# Shaping a minibinder against a bacterial SnoaL-like protein

Target, a bacterial SnoaL-like domain-containing protein, possibly just one domain of it: MIDTMALWHDIAKSRQPERLNDILADDAVMVSPVVFTPQKGKAITQKYLAAAMHVFFNPKFKYVREFSGDHSAVLEFETEVDGKYINGVDMISWNEEGLITEFRVMLRPLQAVNTIHEMMGAKLQAL

Starting binder, 64 residues: QRVDFSPANTDALVERLKRRLIERHGLPDDYFDGELGFFIYQYLQYAVETRDERAQRLVERALQ

Modelled complex:
């Protein structure tokens, strides 16, 4: 029996995003805090979460509250990106096999959302 | 040639943008295989979805 949240926390803490393939369902969906359209599929979800780990899981990152049900969890976090305060929520669902079927991220305040969006554009413009 | 920002063309634009940036800046062929490529994809999807003029102009400029 997979302990999904124990594995998620271990993967995130160890910064081993390749291990996400072990806990993602083939039909996993990633819901971005910036882009409206959900990203469907295990491969795209793994790539999104790997990128998110690089950005958010810096030395300032911490989970501050966790609420868990039988097949879902809500994990509130805080971090800082480019000197800006980020407060966010990871809403995670999994199936009876313990494989993640949805990973939804929400951010506050407005400046946090803008910072993440602007960082994406800034990387393109720098090239 | 005019850039087609329709939703159906998003994947093609992503690959075209990656290729152009690699060529222009002499980057390794796999430069965008990681998180940078994913960020470009998300930005292009944002530009398509919202029709944001500034985002679309940035993409157009990058494709030149």
């Amino acid at each position: 029996m997979i302990d999904t949240m124990a594995l998620w926390h271990d993967i995130a803490k160890s910064r081993q995003p390749e291990r996400l393939n072990d806990i993602l369902a083939d039909d996993a969906v990633m819901v971005s805090p910036v882009v409206f359209t959900p990203q469907k599929g295990k491969a795209i979800t793994q790539k999104y979460l790997a990128a998110a780990m690089h950005v958010f899981f810096n030395p300032k990152f911490k989970y501050v509250r966790e609420f868990s049900g039988d097949h879902s969890a809500v994990l509130e976090f805080e971090t800082e990106v480019d000197g800006k305060y980020i407060n966010g929520v990871d809403m995670i669902s999994w199936n009876e096999e313990g494989l993640i079927t949805e990973f939804r991220v929400m951010l506050r305040p407005l400046q946090a959302v803008n910072t993440i969006h602007e960082m994406m554009g800034a990387k393109l413009q720098a090239l | 040639q005019r850039v087609d920002f329709s939703p159906a063309n998003t994947d093609a634009l992503v690959e075209r943008l990656k290729r152009r940036l690699i060529e222009r800046h002499g980057l390794p062929d796999d430069y965008f295989d990681g998180e940078l490529g994913f960020f470009i994809y998300q930005y292009l999807q944002y530009a398509v979805e919202t029709r944001d003029e500034r985002a679309q102009r940035l993409v157009e400029r990058a494709l030149q």

The target site is largely hydrophobic. It combines a loop (Val34 to Gln39), a helical stretch (Ile44 to Val55) and the end of the chain (His117 to Leu127). The binder lays its second helix across this surface, while its first and third helices reach the target's final residues.

All structures and binding effects here are computed, not measured. Each trial makes substitutions in the current lead, the best binder so far, and is compared with it.

## Helix 2 and its flanks

Trial 1. Is the interaction with the target likely to be reinforced by Leu36Glu and Ala55Ser?

Result: Yes, it is predicted to be greatly reinforced, and this becomes the current lead. In helix 2, Leu36 only rests against target Lys123, whereas Glu36 also forms a salt bridge with it. Ser55 gives helix 3 a new hydrogen bond to target His117, and binder Asp33 pairs with target Lys47. Better charge matching plausibly helps, although neither substitution is tested alone.

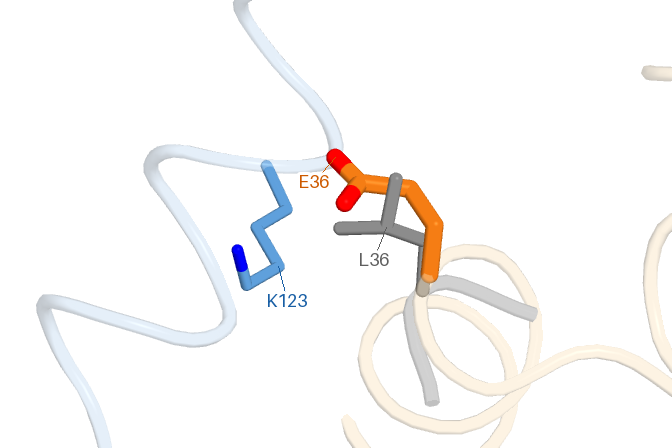
Leu36Glu beside target Lys123, with the old side chain gray, the new one orange and target residues blue. The close-ups each come from a single predicted structure, whose polar contacts are dashed; the text counts only contacts that most of the models share.

Trial 2. Do His25Lys, Ile40Glu, Gln42His and Ser55Leu weaken or strengthen binding?

Result: They weaken it sharply in the prediction, leaving no reliable bound structure. In the current lead, His25 of helix 1 hydrogen-bonds to the backbone of target Leu127, and Ile40 lies against target Lys123, Leu124 and Leu127. Gln42 touches target Val35, Tyr48 and Met120, while Ser55 bonds to target His117. A charge among the leucines could be costly, but any of the four changes may contribute.

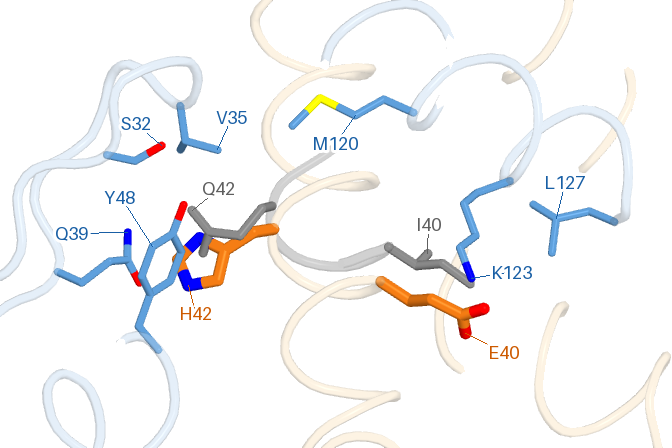
Gln42His and Ile40Glu near target Val35, Tyr48, Met120, Lys123 and Leu127.

Trial 3. Which direction does binding move with Tyr31Glu, Glu35Trp, Glu36Ala and Leu58Ile?

Result: Steeply downward, as modelled. Trp35 keeps a hydrogen bond to target His54 and adds contact with Ala51, while Ile58 keeps its predecessor's partners. However, Glu31 in the binder's loop loses target Leu127, and Ala36 cannot bridge to target Lys123. These losses may outweigh anything the larger ring offers.

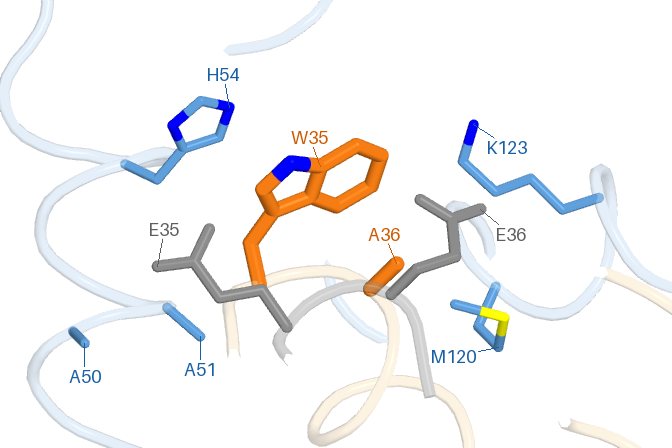
Glu35Trp and Glu36Ala near target Ala51, His54 and Lys123.

Trial 4. In short, what is the expected effect of Phe39Lys and Tyr46Asn on binding?

Result: They are expected to diminish it greatly, and no convincing complex emerges. Phe39 sits among target Ala51, Val55, Met119 and Lys123, and Tyr46 covers target Val34 and His117. Lysine would bring a positive charge to a greasy patch already bordered by one, while asparagine may be too short to replace the ring.

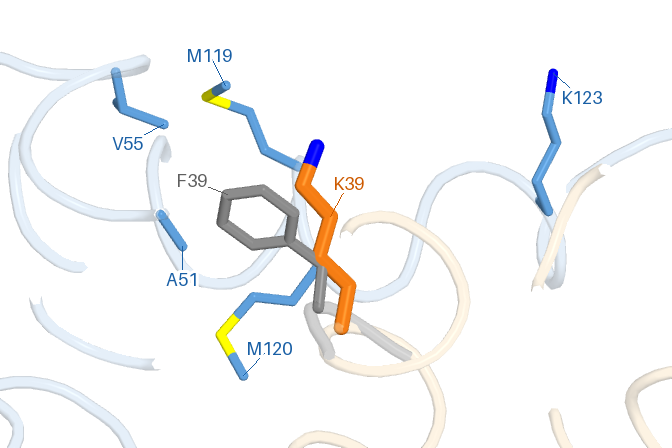
Phe39Lys among target Ala51, Val55, Met119, Met120 and Lys123.

## The loop and the length of helix 2

Trial 5. After Tyr31Phe and Glu35Asn, does the binder attach better than before?

Result: Yes, it is predicted to attach better, and both substitutions join the current lead. Phe31 retains the ring contact with target Leu127, so the hydroxyl seems dispensable. Asn35 settles against target Ala51, giving up the hydrogen bond Glu35 makes to His54. Binder residues Gln42 and Ser55 also lose hydrogen bonds, so the contacts do not readily explain the gain.

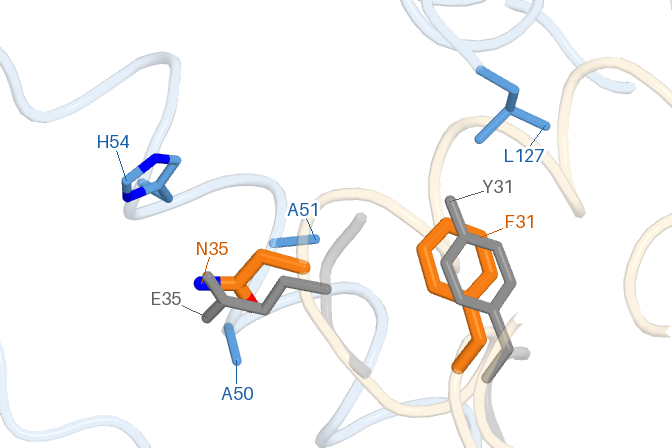
Glu35Asn and Tyr31Phe with target Ala50, Ala51, His54 and Leu127.

Trial 6. In which direction do Phe39Leu, Gln42Leu, Tyr46Arg and Ala62Val push binding?

Result: Upward in the prediction, and all four are carried forward. Leu39 keeps the partners of Phe39, so this patch does not require an aromatic ring. Leu42 replaces a polar amide against target Val35, Tyr48 and Met120, plausibly a better match for those hydrophobic surfaces. Arg46 lets go of target Val34 but hydrogen-bonds to His117, and Val62 loses the contact Ala62 makes with target Leu124. The credit belongs to the set.

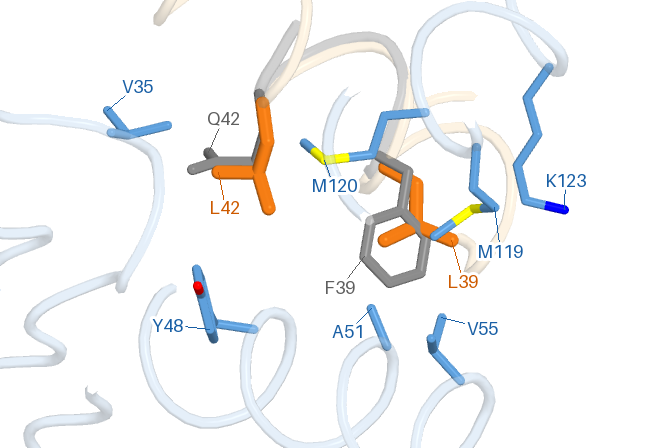
Phe39Leu and Gln42Leu against target Val35, Tyr48, Ala51, Val55 and Met120.

Trial 7. Are His25Leu, Tyr43Phe, Gln45Asn and Arg51Gly likely to reinforce the interaction?

Result: No, it is likely to be badly undermined, with no dependable placement of the binder. Leucine cannot reproduce the side-chain hydrogen bond from His25 to target Leu127. Tyr43 loses its hydroxyl at a position facing target His117, Met120, Gly121 and Leu124, and Gln45 is shortened beside target Val35. Arg51 makes no lasting contact, though glycine could loosen its loop. The cause remains unresolved.

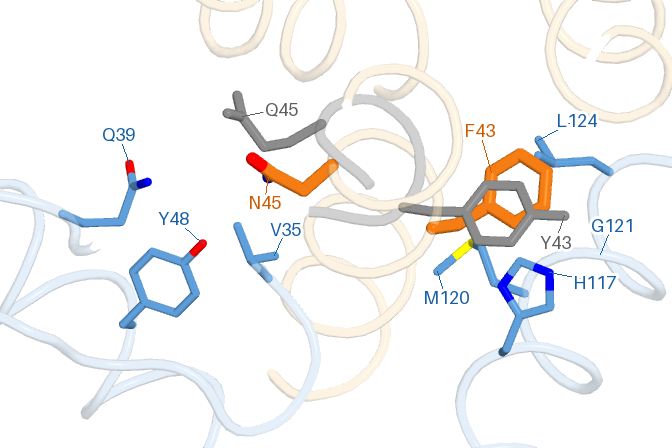
Tyr43Phe and Gln45Asn near target Val35, His117, Met120 and Leu124.

Trial 8. Do Asn35Pro and Gln56Ile weaken or strengthen binding?

Result: Neither; predicted binding is steady, and the current lead stays. Pro35 touches target Ala51 and His54, as Asn35 now does, and position 56 stays off the interface. Proline is often tolerated at the start of a helix, which may apply here. Extra target contacts from binder Leu58 bring no evident benefit.

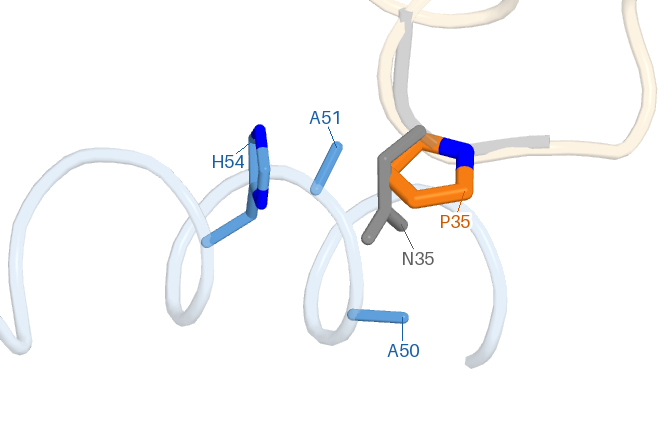
Asn35Pro beside target Ala50, Ala51 and His54.

## Helix 1 and the target's C-terminus

Trial 9. Which direction does binding move with His25Arg and Ile40Val?

Result: Far downward in the model, which finds no trustworthy binding arrangement. Arginine may not reproduce the compact fit of His25 against target Leu127. Valine removes a carbon from the side chain touching target Lys123, Leu124 and Leu127. Both changes affect the grip on the target's final residue, so their effects cannot be separated.

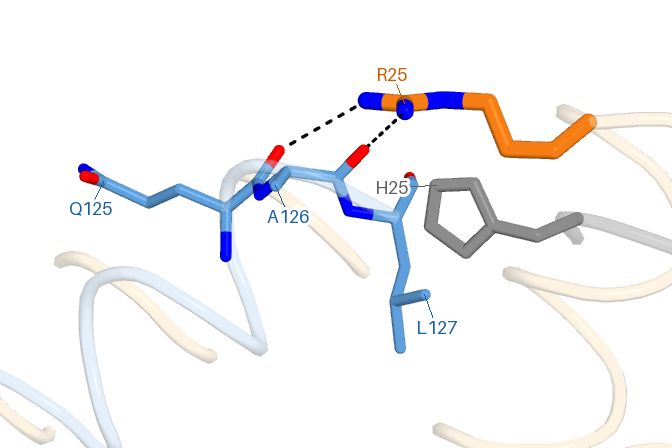
His25Arg near target Gln125, Ala126 and Leu127.

Trial 10. What is the expected effect of Leu21Ile and Glu36Ala?

Result: Binding is expected to diminish greatly. Ile21 still touches target Leu124, but Ala36 loses both the salt bridge to target Lys123 and the hydrogen bond Glu36 now makes to target His54. Together with trial 3, this points toward position 36, although the altered branching at 21 could also matter.

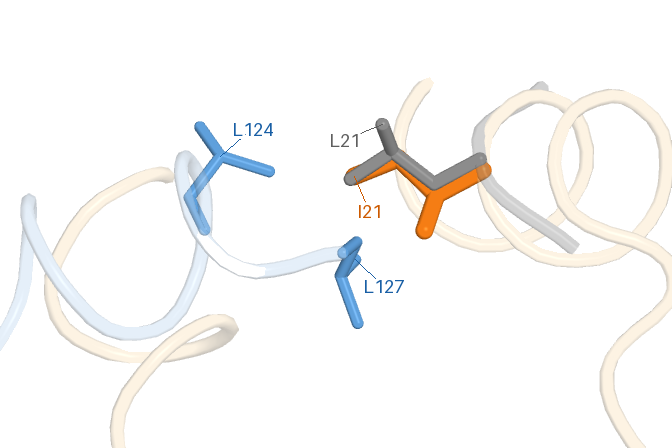
Leu21Ile beside target Leu124 and Leu127.

Trial 11. Does the binder attach better after Asp11Glu and Asp29Ala?

Result: No, it is predicted to attach about as before, so neither is kept. These positions, in helix 1 and the following loop, have no consistent target contact before or after, which probably explains the indifference.

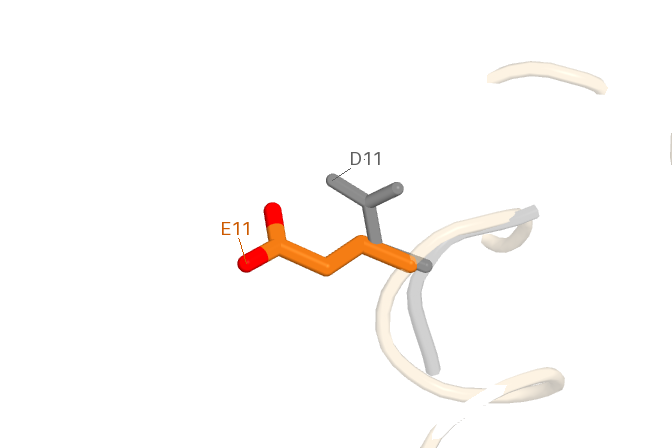
Asp11Glu, with no target residue close enough to be drawn.

## The contact face of helix 2

Trial 12. In which direction do Tyr41Arg, Leu42Val, Arg46Asn and Leu58Met push binding?

Result: Strongly downward by prediction, with no credible docked structure. In the current lead, Tyr41 bonds to target Gln39 and touches Ile44, while Leu58 only grazes target Leu124. Val42 may fall short of filling the space between target Val35, Tyr48 and Met120, and Asn46 may not reach target His117. Shortening those two side chains is a plausible but unproven cause.

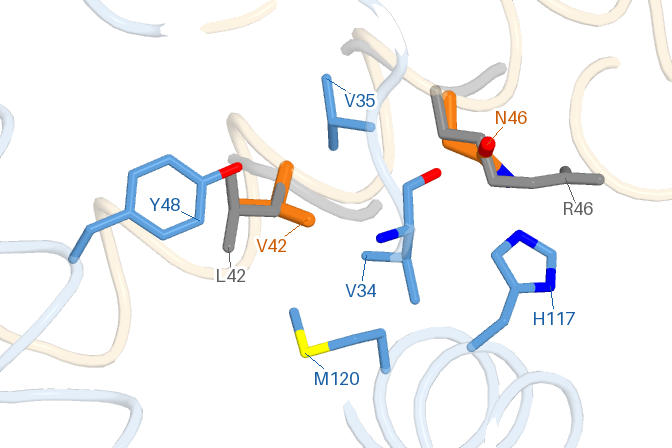
Leu42Val and Arg46Asn near target Val35, Tyr48, His117 and Met120.

Trial 13. Is the interaction likely to be reinforced by Gly34Thr and Tyr41Lys?

Result: No, it is likely left as is, and the current lead stands. Loop position 34 stays clear of the target. Lys41 preserves the hydrogen bond to target Gln39 while losing contact with target Ile44, suggesting that the tyrosine ring is not essential.

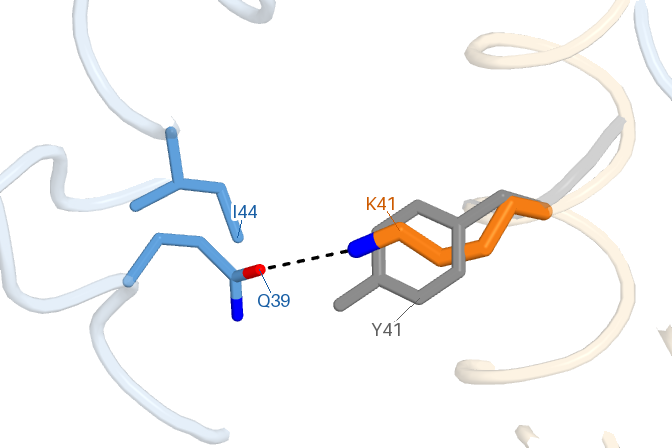
Tyr41Lys beside target Gln39 and Ile44.

Trial 14. Do Glu36Gln, Phe38Tyr, Tyr43Gln and Leu44Ile weaken or strengthen binding?

Result: They are predicted to weaken it severely, and the bound orientation becomes uncertain. Gln36 lacks the charge that pairs with target Lys123. Tyr38 adds a hydroxyl where Phe38 nestles among target Ile44, Lys47, Tyr48 and Ala51, and Gln43 removes a broad ring from the target's final helix. Binder Leu44 has only marginal contact, so the other three are likelier causes.

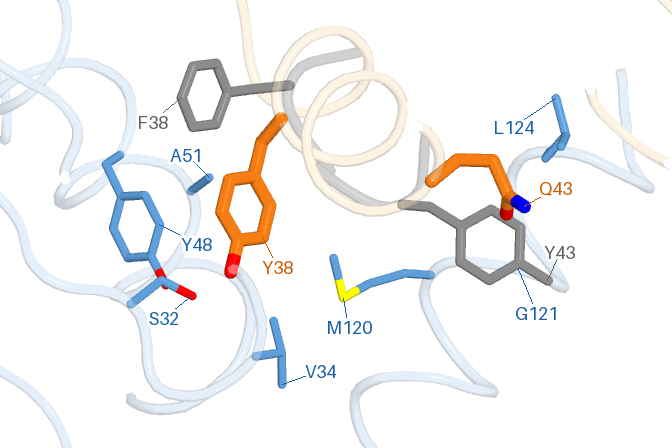
Phe38Tyr and Tyr43Gln, laid onto the earlier design's pose, near target Tyr48, Ala51, Met120 and Leu124.

Trial 15. Which direction does binding move with Ile40Val and Tyr41Lys?

Result: Sharply downward in the calculation, without a well-defined complex. Because Tyr41Lys is tolerated in trial 13, suspicion falls on Ile40Val, which also appears in trial 9. Even one carbon less may spoil the fit against target Lys123, Leu124 and Leu127.

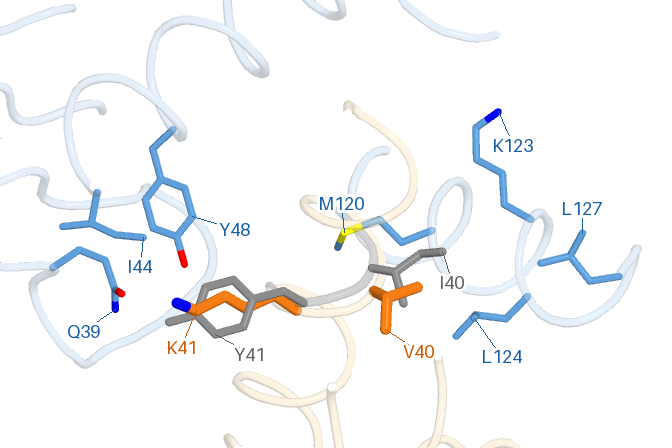
Ile40Val and Tyr41Lys with target Gln39, Ile44, Lys123, Leu124 and Leu127.

Trial 16. What effect are Leu42Glu and Glu49Lys expected to have?

Result: They are expected to diminish binding greatly. Glu42 still touches target Val35, Tyr48 and Met120, but probably pays a price for placing charge there. Glu49 accepts hydrogen bonds from the backbone of target Phe36 and Thr37 and from the Thr37 side chain. Lys49 cannot accept these and merely leans on that threonine.

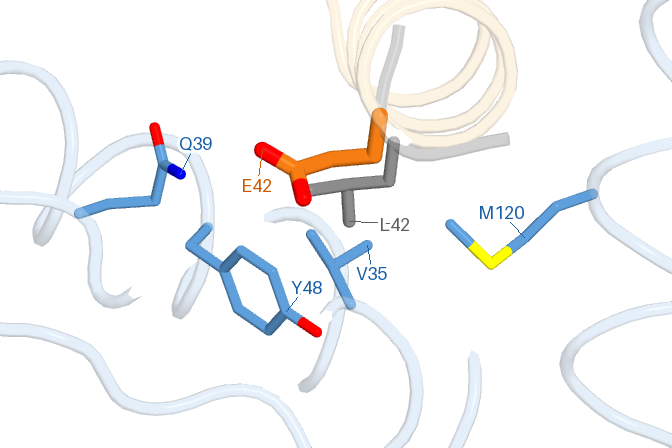
Leu42Glu among target Val35, Gln39, Tyr48 and Met120.

Trial 17. After Phe38Trp and Leu39Lys, does the binder attach better?

Result: No, it is predicted to attach far less well, with no reliable bound position. Tryptophan may crowd the space Phe38 occupies between target Ile44 and Ala51. As in trial 4, Lys39 would put charge in the patch around target Val55, Met119 and Met120.

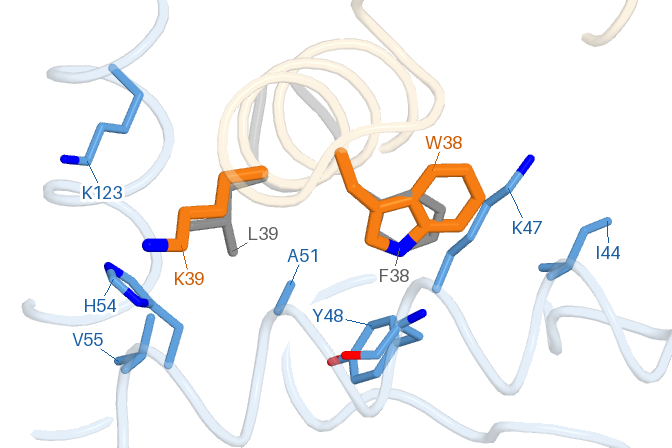
Leu39Lys and Phe38Trp near target Ile44, Tyr48, Ala51, Val55 and Lys123.

## What this target wants from a binder

The best design comes from trial 6 and has far better predicted binding than the start, with a confidently modelled interface. It carries Tyr31Phe, Glu35Asn, Leu36Glu, Phe39Leu, Gln42Leu, Tyr46Arg, Ala55Ser and Ala62Val.

Final binder: QRVDFSPANTDALVERLKRRLIERHGLPDDFFDGNEGFLIYLYLQRAVETRDERSQRLVERVLQ

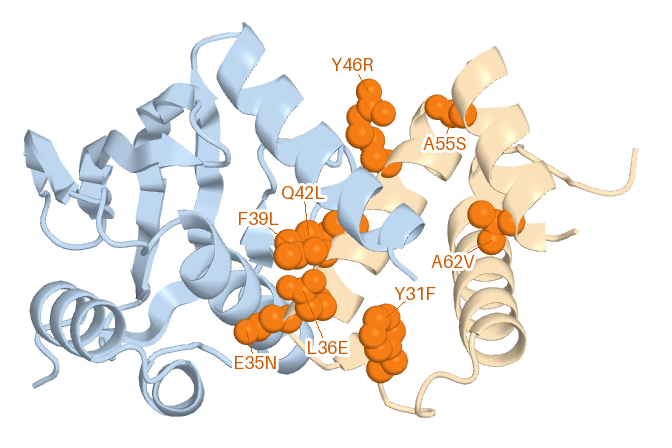
The final complex, with the target pale blue, the binder pale orange and side chains that differ from the start as orange spheres.

The predictions favor a closely fitted hydrophobic face on binder helix 2: phenylalanine at 38, leucine at 39 and 42, isoleucine at 40 and tyrosine at 43. Binder His25 and Phe31 help Ile40 hold the target's terminal Leu127.

Around that face, they favor polar groups with specific partners. Binder Asp33 and Glu36 meet target Lys47 and Lys123, Arg46 reaches target His117, and Glu49 holds the target's loop at Phe36 and Thr37. Binder positions 11, 29, 34, 35, 41 and 56 appear more forgiving.

The predictions argue against charge at 39, 40 or 42, shortening Ile40, removing the acid at 36 or 49, and replacing His25 or Phe38. Since every trial combines substitutions, these preferences are inferences, firmest where the same pattern recurs.